User: The target is a nucleotide modification associated domain-containing protein from Caudoviricetes, possibly just one domain of it.

Target sequence: MKAHDALQAAIATLELRGKQNGYDSAQERSAADVAALFNWHTDKVLSEEDAWRFMICLKEVRLKRQRENGGNINDTLIDLISYTALLAECITEKS

Starting minibinder: MKSIEEMTPEERREFLRRAKKSLKRFARMLKADIEEMEEDLAEGGDDDDDDEDFRDMLADAQAFLSELLEILRRLSQ

The predicted pose of the binder on its target:
């Protein structure tokens, strides 16, 4: 898979997820809402960054196992790109 | 971002409506990833104990999803 193709697939994924939830691409703040509700109900401290980093870590662990077992890794890689883009947006648009 | 305690009643109602949808979307993504990890584990699950990092991550993800689903359940009351 070429780097350009992976980037295009990640863009399509972000756009599709927005439409499926009735939101456009500006719905990138979903992790902020998750963090706010989590902290409100649990008295713990979760940041929007923590939520996206958790998803990234999950995909990296899965990627490692898929590589060792010879599985198809394309969807995992595309999701990693998408979550990293959402993390970057979260960090650069913080208060 | 304004904290929930700083919101007016109308701002809080709109936030909760939006945040419930956001939480459902996030939980769906997390659940799908958990199910795929569970399938990965089942395919190699006879004596695959050297995947401790994989199993630890799966357990953490399951606990996180459980917390998110409980919040969603409370919001639906």
């Amino acid at each position: 898979m070429k780097a350009h193709d992976a980037l295009q697939a990640a863009i399509a994924t972000l756009e599709l997820r927005g439409k499926q939830n009735g939101y456009d691409s500006a719905q990138e703040r979903s992790a902020a809402d998750v963090a706010a509700l989590f902290n409100w109900h649990t008295d713990k401290v979760l940041s929007e960054e923590d939520a996206w980093r958790f998803m990234i870590c999950l995909k990296e662990v899965r990627l490692k196992r898929q590589r060792e077992n010879g599985g198809n890794i394309n969807d995992t890689l595309i999701d990693l790109i998408s979550y990293t883009a959402l993390l970057a947006e979260c960090i650069t648009e913080k208060s | 971002m304004k904290s929930i305690e700083e919101m007016t009643p109308e701002e809080r109602r709109e936030f909760l409506r939006r945040a419930k949808k956001s939480l459902k979307r996030f939980a769906r993504m997390l659940k799908a990833d958990i199910e795929e990890m569970e399938e990965d584990l089942a395919e190699g699950g006879d004596d695959d104990d050297d995947d401790e990092d994989f199993r630890d991550m799966l357990a953490d993800a399951q606990a996180f999803l459980s917390e998110l689903l409980e919040i969603l359940r409370r919001l639906s009351q």

Expert: Every structure and binding outcome here comes from computation, with nothing measured.

User: What's the verdict on changing the binder by Arg25Asn and Met57Phe?

Expert: Unfavourable, with weaker predicted binding, so the start remains the incumbent. In the binder's first helix, Asn25 adds hydrogen bonds to target Asn21 and the Gln20 backbone. In its second, Met57 lies against target Phe54, Cys57, Leu58 and Val61, whereas Phe57 reaches only Val61. A rigid ring may fit there less well than flexible methionine, though either change could be responsible.

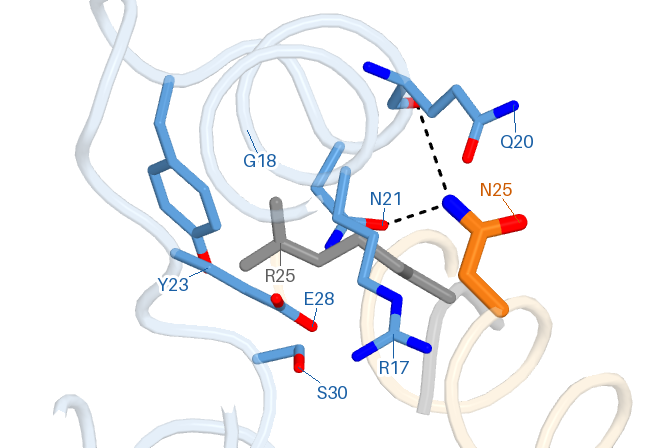
Arg25Asn near target Gln20 and Asn21, with the old side chain gray, the new one orange and target residues blue. Throughout, dashed lines are the polar contacts of just the one model drawn; the text follows the consensus of the predictions, so the two can differ.

User: Classify the effect of Phe26Leu with Leu75Ala on binding as increased, decreased or unchanged.

Expert: Decreased, in the prediction. The incumbent's first-helix Phe26 rests on target Val34, Ala51 and Met55, and its second-helix Leu75 on target Leu37. Both changes shrink hydrophobic side chains, plausibly loosening the fit, but the variant cannot be placed reliably enough to show new contacts.

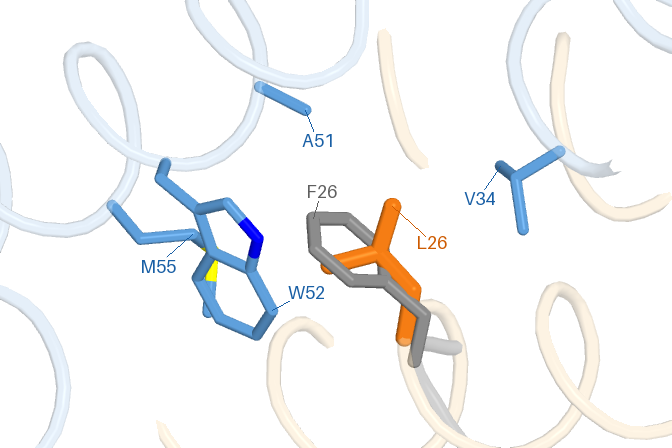
Phe26Leu with target Val34, Ala51, Trp52 and Met55.

User: Is Phe15Ile with Met57Arg something I'd regret ordering?

Expert: Probably; predicted binding gets much worse. The binder's first-helix Phe15 covers target Ala36 and Leu37, and isoleucine offers less surface. Arginine brings a charge to the nonpolar patch around target Leu58. Either could hurt, and the resulting binding position is uncertain.

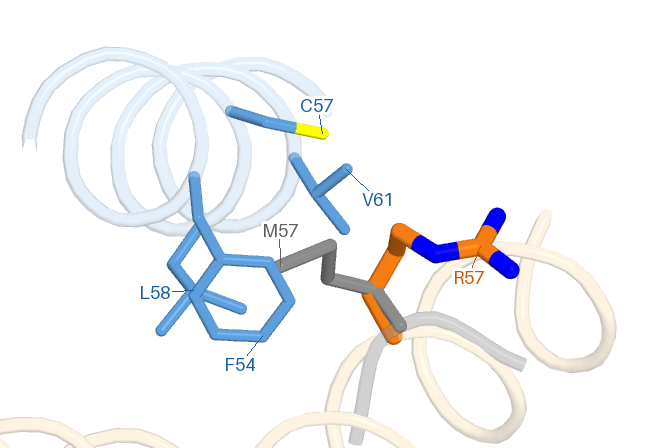
Met57Arg with target Phe54, Cys57, Leu58 and Val61.

User: What's the verdict on Ala19Asn and Met37Trp?

Expert: Strongly unfavourable in the model, with no dependable placement. In the incumbent's first helix, Ala19 sits against target Asp33 and Leu37, and Met37 against target Leu58 and Arg62. Both replacements are larger, so crowding is a reasonable guess.

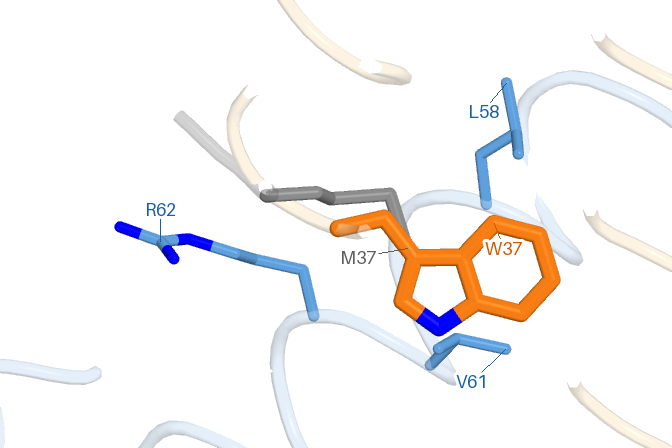
Met37Trp with target Leu58, Val61 and Arg62.

User: How would you classify binding after Arg18Ala and Met37Glu?

Expert: Sharply decreased, as computed. Alanine removes the first helix's salt bridge from Arg18 to target Asp33. Glutamate might pair with target Arg62, but it also puts a charge where methionine covers target Leu58. No trustworthy complex emerges to distinguish these effects.

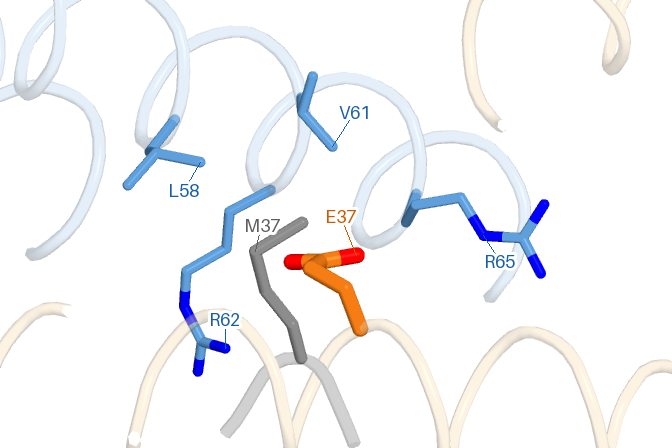
Met37Glu with target Leu58, Val61, Arg62 and Arg65.

User: Would I regret ordering Glu5Lys with Gly44Thr?

Expert: No, predicted binding improves, and this becomes the incumbent. At the end of the binder's first helix, Gly44 only grazes target Arg65, while Thr44 hydrogen-bonds to it and rests on target Asn69. In the opening loop, Glu5 brushes target Trp40, and Lys5 holds no lasting contact here. Binder Glu36 also gains a salt bridge to target Lys59. Threonine's hydroxyl offers an explanation, although its effect isn't isolated.

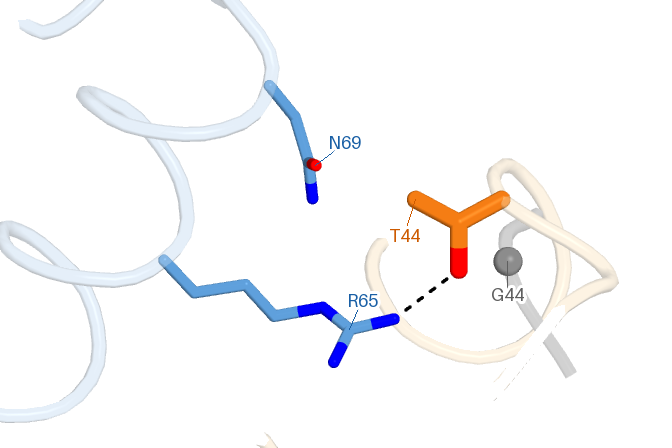
Gly44Thr with target Arg65 and Asn69.

User: What's the verdict on Phe54Asp and Arg74Lys, both in the second helix?

Expert: Unfavourable: modelled binding weakens. Binder Phe54 lies across target Val61, Arg62 and Arg65. Aspartate loses the Arg62 contact but forms salt bridges to target Lys64 and Arg65. Binder position 74 only skims target His41 either way. Exposed salt bridges compete with water and may not repay the lost aromatic surface.

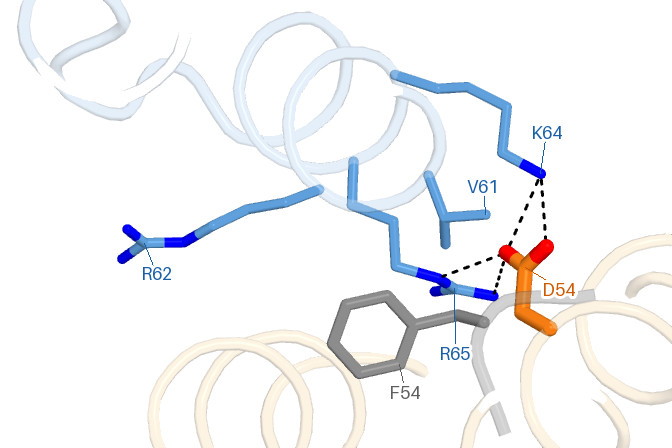
Phe54Asp with target Val61, Arg62, Lys64 and Arg65.

User: Classify the effect of Ile4Val with Arg18Glu.

Expert: Increased predicted binding, so both are carried forward. In the binder's opening loop, Val4 keeps isoleucine's contact with target Trp40. Glu18 gives up the salt bridge to target Asp33, while binder Phe26 picks up target Ala31. These contacts don't clearly explain the gain. The bridge does look dispensable, which shifts suspicion for the earlier loss toward Met37Glu.

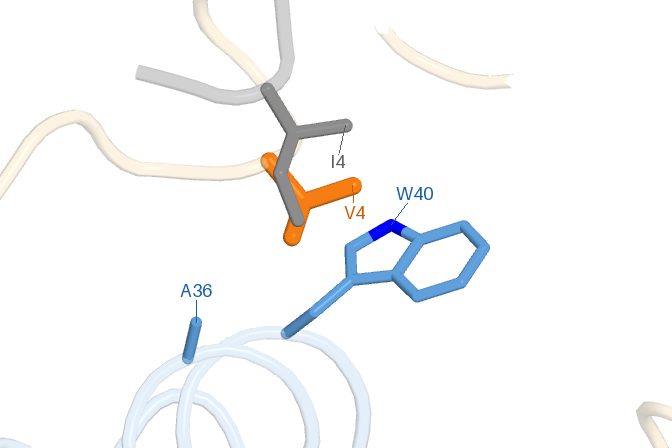
Ile4Val with target Ala36 and Trp40.

User: Are Phe64Glu and Glu70Asp changes I'd regret?

Expert: Probably; binding is predicted to fall steeply. Both are in the binder's second helix, where position 70 has no stable target contact before or after. Phe64 nestles among target Phe38, Leu46 and Phe54, and glutamate abandons them for a salt bridge to target Lys44. Uncovering that hydrophobic cluster is the likelier cause.

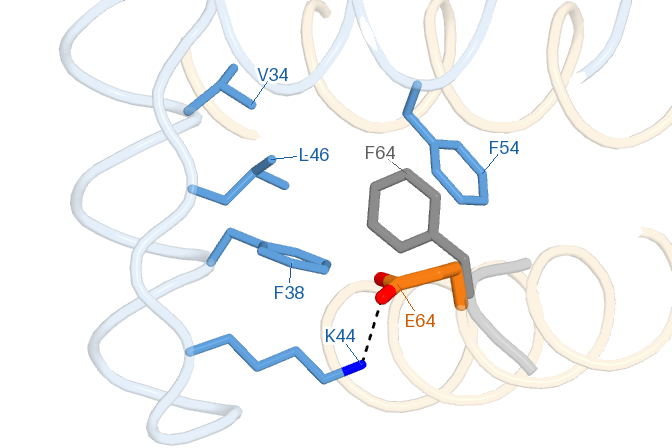
Phe64Glu with target Val34, Phe38, Lys44, Leu46 and Phe54.

User: What's the verdict on Leu16Val and Leu41Arg?

Expert: Neutral. Predicted binding is about the same, and the incumbent stays. In the binder's first helix, Val16 still meets target Trp40, and Arg41 only brushes target Arg65, as leucine does. Keeping those contacts much as they are fits the lack of effect.

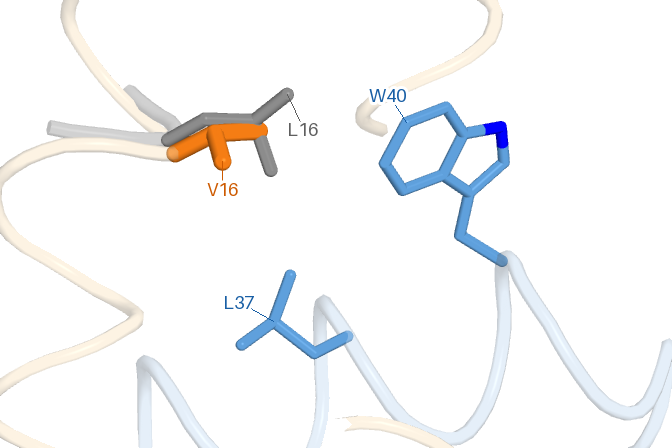
Leu16Val with target Leu37 and Trp40.

User: Is binding increased, decreased or unchanged by Met1Ser with Phe26Met?

Expert: Greatly decreased, by the prediction. At the binder's tip, Ser1 loses methionine's contact with target Ala32. Met26 keeps target Ala31 and Val34 but loses Ala51, Trp52 and Met55. That pocket seems to need a broad ring, consistent with the Phe26Leu step.

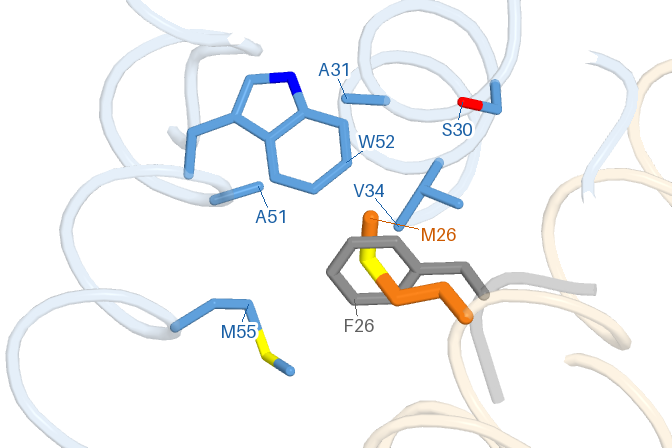
Phe26Met with target Ala31, Val34, Ala51, Trp52 and Met55.

User: Would I regret Met1Ser paired with Ser22Gly?

Expert: No, modelled binding improves, giving a new incumbent. Ser1 again lets go of target Ala32. In the binder's first helix, Ser22 touches target Ser30 and hydrogen-bonds to target Asp33, whereas Gly22 makes a backbone hydrogen bond to target Tyr23. Binder Phe26 now reaches target Ser30, so removing a side chain may allow a closer fit. Since Met1Ser is tolerated here, Phe26Met probably caused the previous loss.

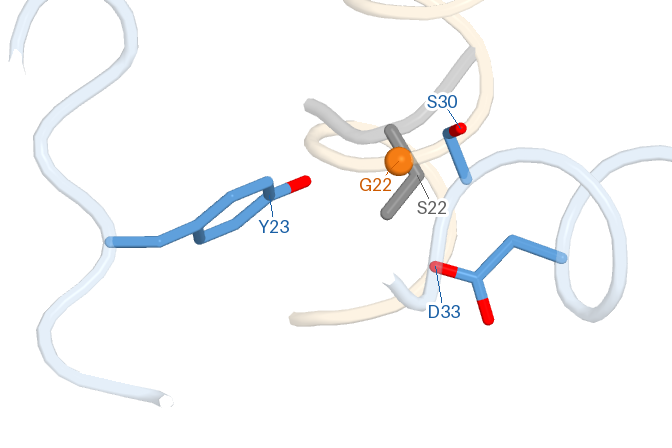
Ser22Gly with target Tyr23, Ser30 and Asp33.

User: What's the verdict on Asp51Val with Phe54Asp?

Expert: Unfavourable, with far weaker predicted binding. In the loop between the binder's helices, Val51 forfeits aspartate's salt bridge to target Arg65, though it also removes a like charge near target Glu68. Asp54 again bridges to target Lys64 and Arg65, but packs only against Val61. Losing the loop's bridge and the ring together may compound the cost.

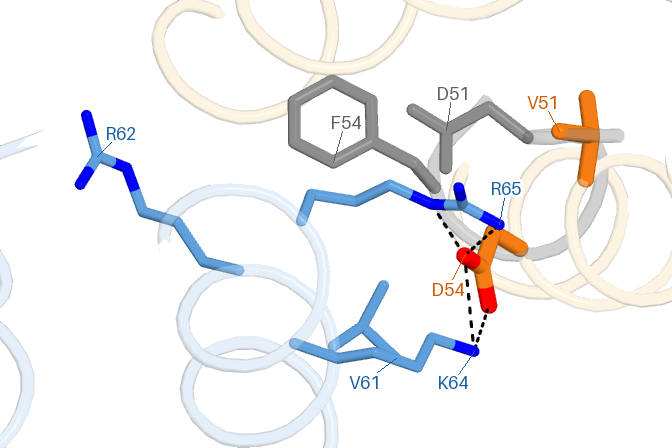
Phe54Asp and Asp51Val with target Val61, Arg62, Lys64 and Arg65.

User: Classify the effect of Asp40Trp with Asp53Gln.

Expert: Decreased, as modelled. In the binder's first helix, Trp40 trades a salt bridge with target Arg62 for packing against Arg62, Arg65 and Gln66. In its second, Gln53 trades a bridge with target Lys64 for contact with Val61. This positively charged stretch appears to prefer keeping its acidic partners, though the two losses can't be separated.

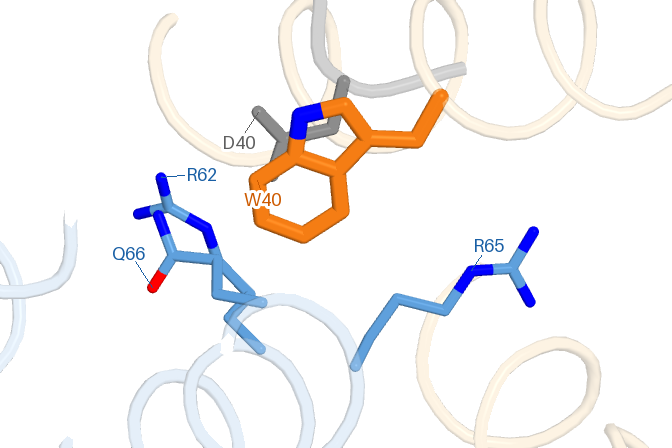
Asp40Trp with target Arg62, Arg65 and Gln66.

User: Is Arg25Trp with Arg28Lys something I'd regret?

Expert: No, it improves predicted binding and becomes the incumbent. In the binder's first helix, Arg25 touches target Asn21, Tyr23 and Ser30 and pairs with target Glu28. Trp25 instead spreads across target Arg17, Ala26, Gln27, Ser30 and Trp52, and hydrogen-bonds to the Arg17 backbone. Lys28 loses arginine's hydrogen bond to target Asn21. Tryptophan is the likelier contributor, offering both a broad face and a hydrogen-bond donor.

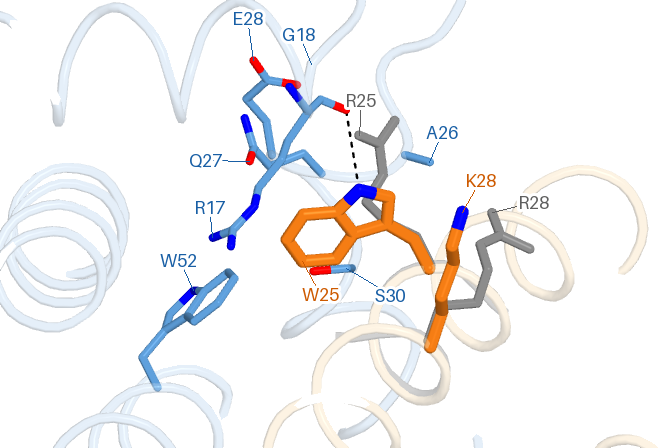
Arg25Trp and Arg28Lys with target Arg17, Ala26, Gln27, Ser30 and Trp52.

User: What's the verdict on Trp25Asn with Phe54Asp?

Expert: Very unfavourable for predicted binding. Binder Asn25 leaves the patch around target Arg17 and Trp52, touching and hydrogen-bonding to target Asn21 instead. Binder Asp54 makes its familiar bridges but stops packing against target Arg62 and Arg65. Polar contacts apparently cannot replace both rings.

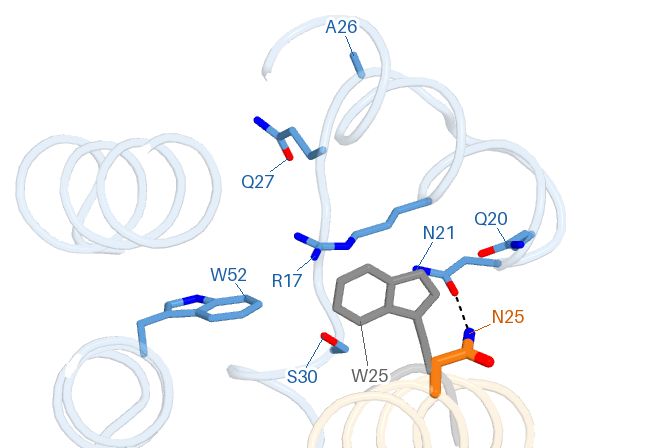
Trp25Asn with target Arg17, Asn21, Ser30 and Trp52.

User: How would you classify Met37Leu with Phe54Asp?

Expert: Essentially unchanged in the prediction, so the incumbent stays. Binder Leu37 shifts from methionine's partners, target Leu58 and Arg62, to target Val61. Binder Asp54 touches target Val61 and Arg65 and bridges to Lys64 and Arg65. Leucine may compensate for the missing ring, or aspartate may cost less than its other pairings suggest.

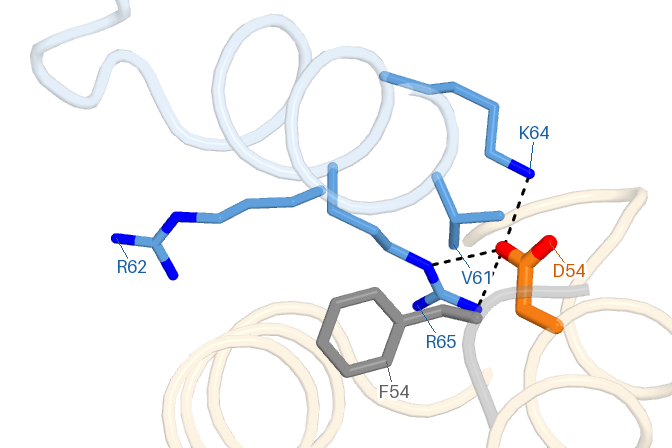
Phe54Asp with target Val61, Arg62, Lys64 and Arg65.

User: Would I regret ordering Phe26Val with Ile71Leu?

Expert: Probably; computed binding gets far worse, and the binder's placement is unreliable. Valine is likely too short to span the pocket Phe26 fills, from target Ser30 to Met55. Leucine may also disturb the second helix's fit, where Ile71 meets target Leu37, Phe38 and His41.

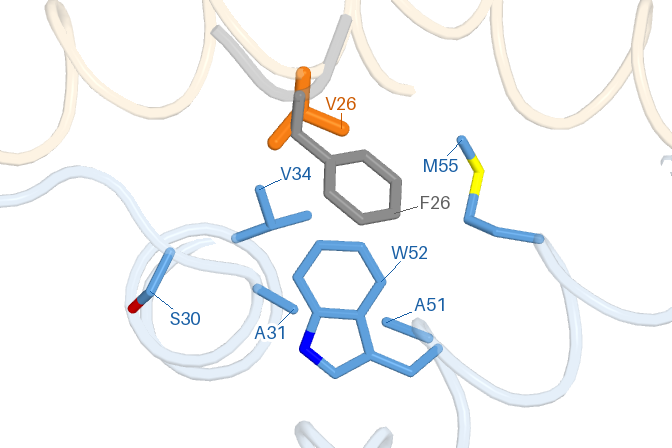
Phe26Val with target Ser30, Val34, Ala51, Trp52 and Met55.

User: Which design comes out best, and what does this target want?

Expert: The best carries Met1Ser, Ile4Val, Glu5Lys, Arg18Glu, Ser22Gly, Arg25Trp, Arg28Lys and Gly44Thr. It is predicted to bind far better than the start, with a confidently modelled interface.

Its sequence: SKSVKEMTPEERREFLREAKKGLKWFAKMLKADIEEMEEDLAETGDDDDDDEDFRDMLADAQAFLSELLEILRRLSQ

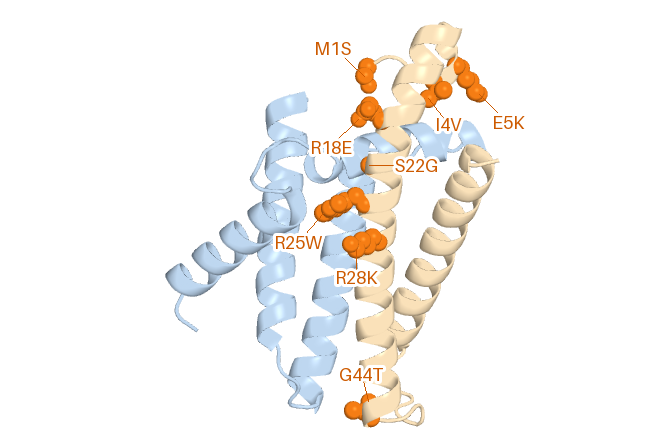
The final complex, with the target pale blue, the binder pale orange and side chains that differ from the start as orange spheres.

The predictions favour a hydrophobic centre built on binder aromatics: Phe26 among target Val34, Ala51, Trp52 and Met55, Trp25 against target Arg17 and Trp52, and Phe64 on target Phe38, Leu46 and Phe54. Flexible, nonpolar binder Met37 and Met57 suit the surface around target Leu58, while binder Phe15, Ile71 and Leu75 cover the area around target Leu37. Small residues fit at binder positions 19 and 22.

Along the target's basic stretch of Lys59, Arg62, Lys64 and Arg65, they favour acidic binder residues at 36, 40, 51 and 53, with Thr44 adding a hydrogen bond. Phenylalanine is the safer choice at binder position 54, where aspartate at best breaks even.

They argue against shrinking binder Phe26, putting charges at binder positions 37, 57 or 64, placing bulky rings at 37 or 57, and trading broad packing for a salt bridge. Because every step pairs changes, each preference remains an inference.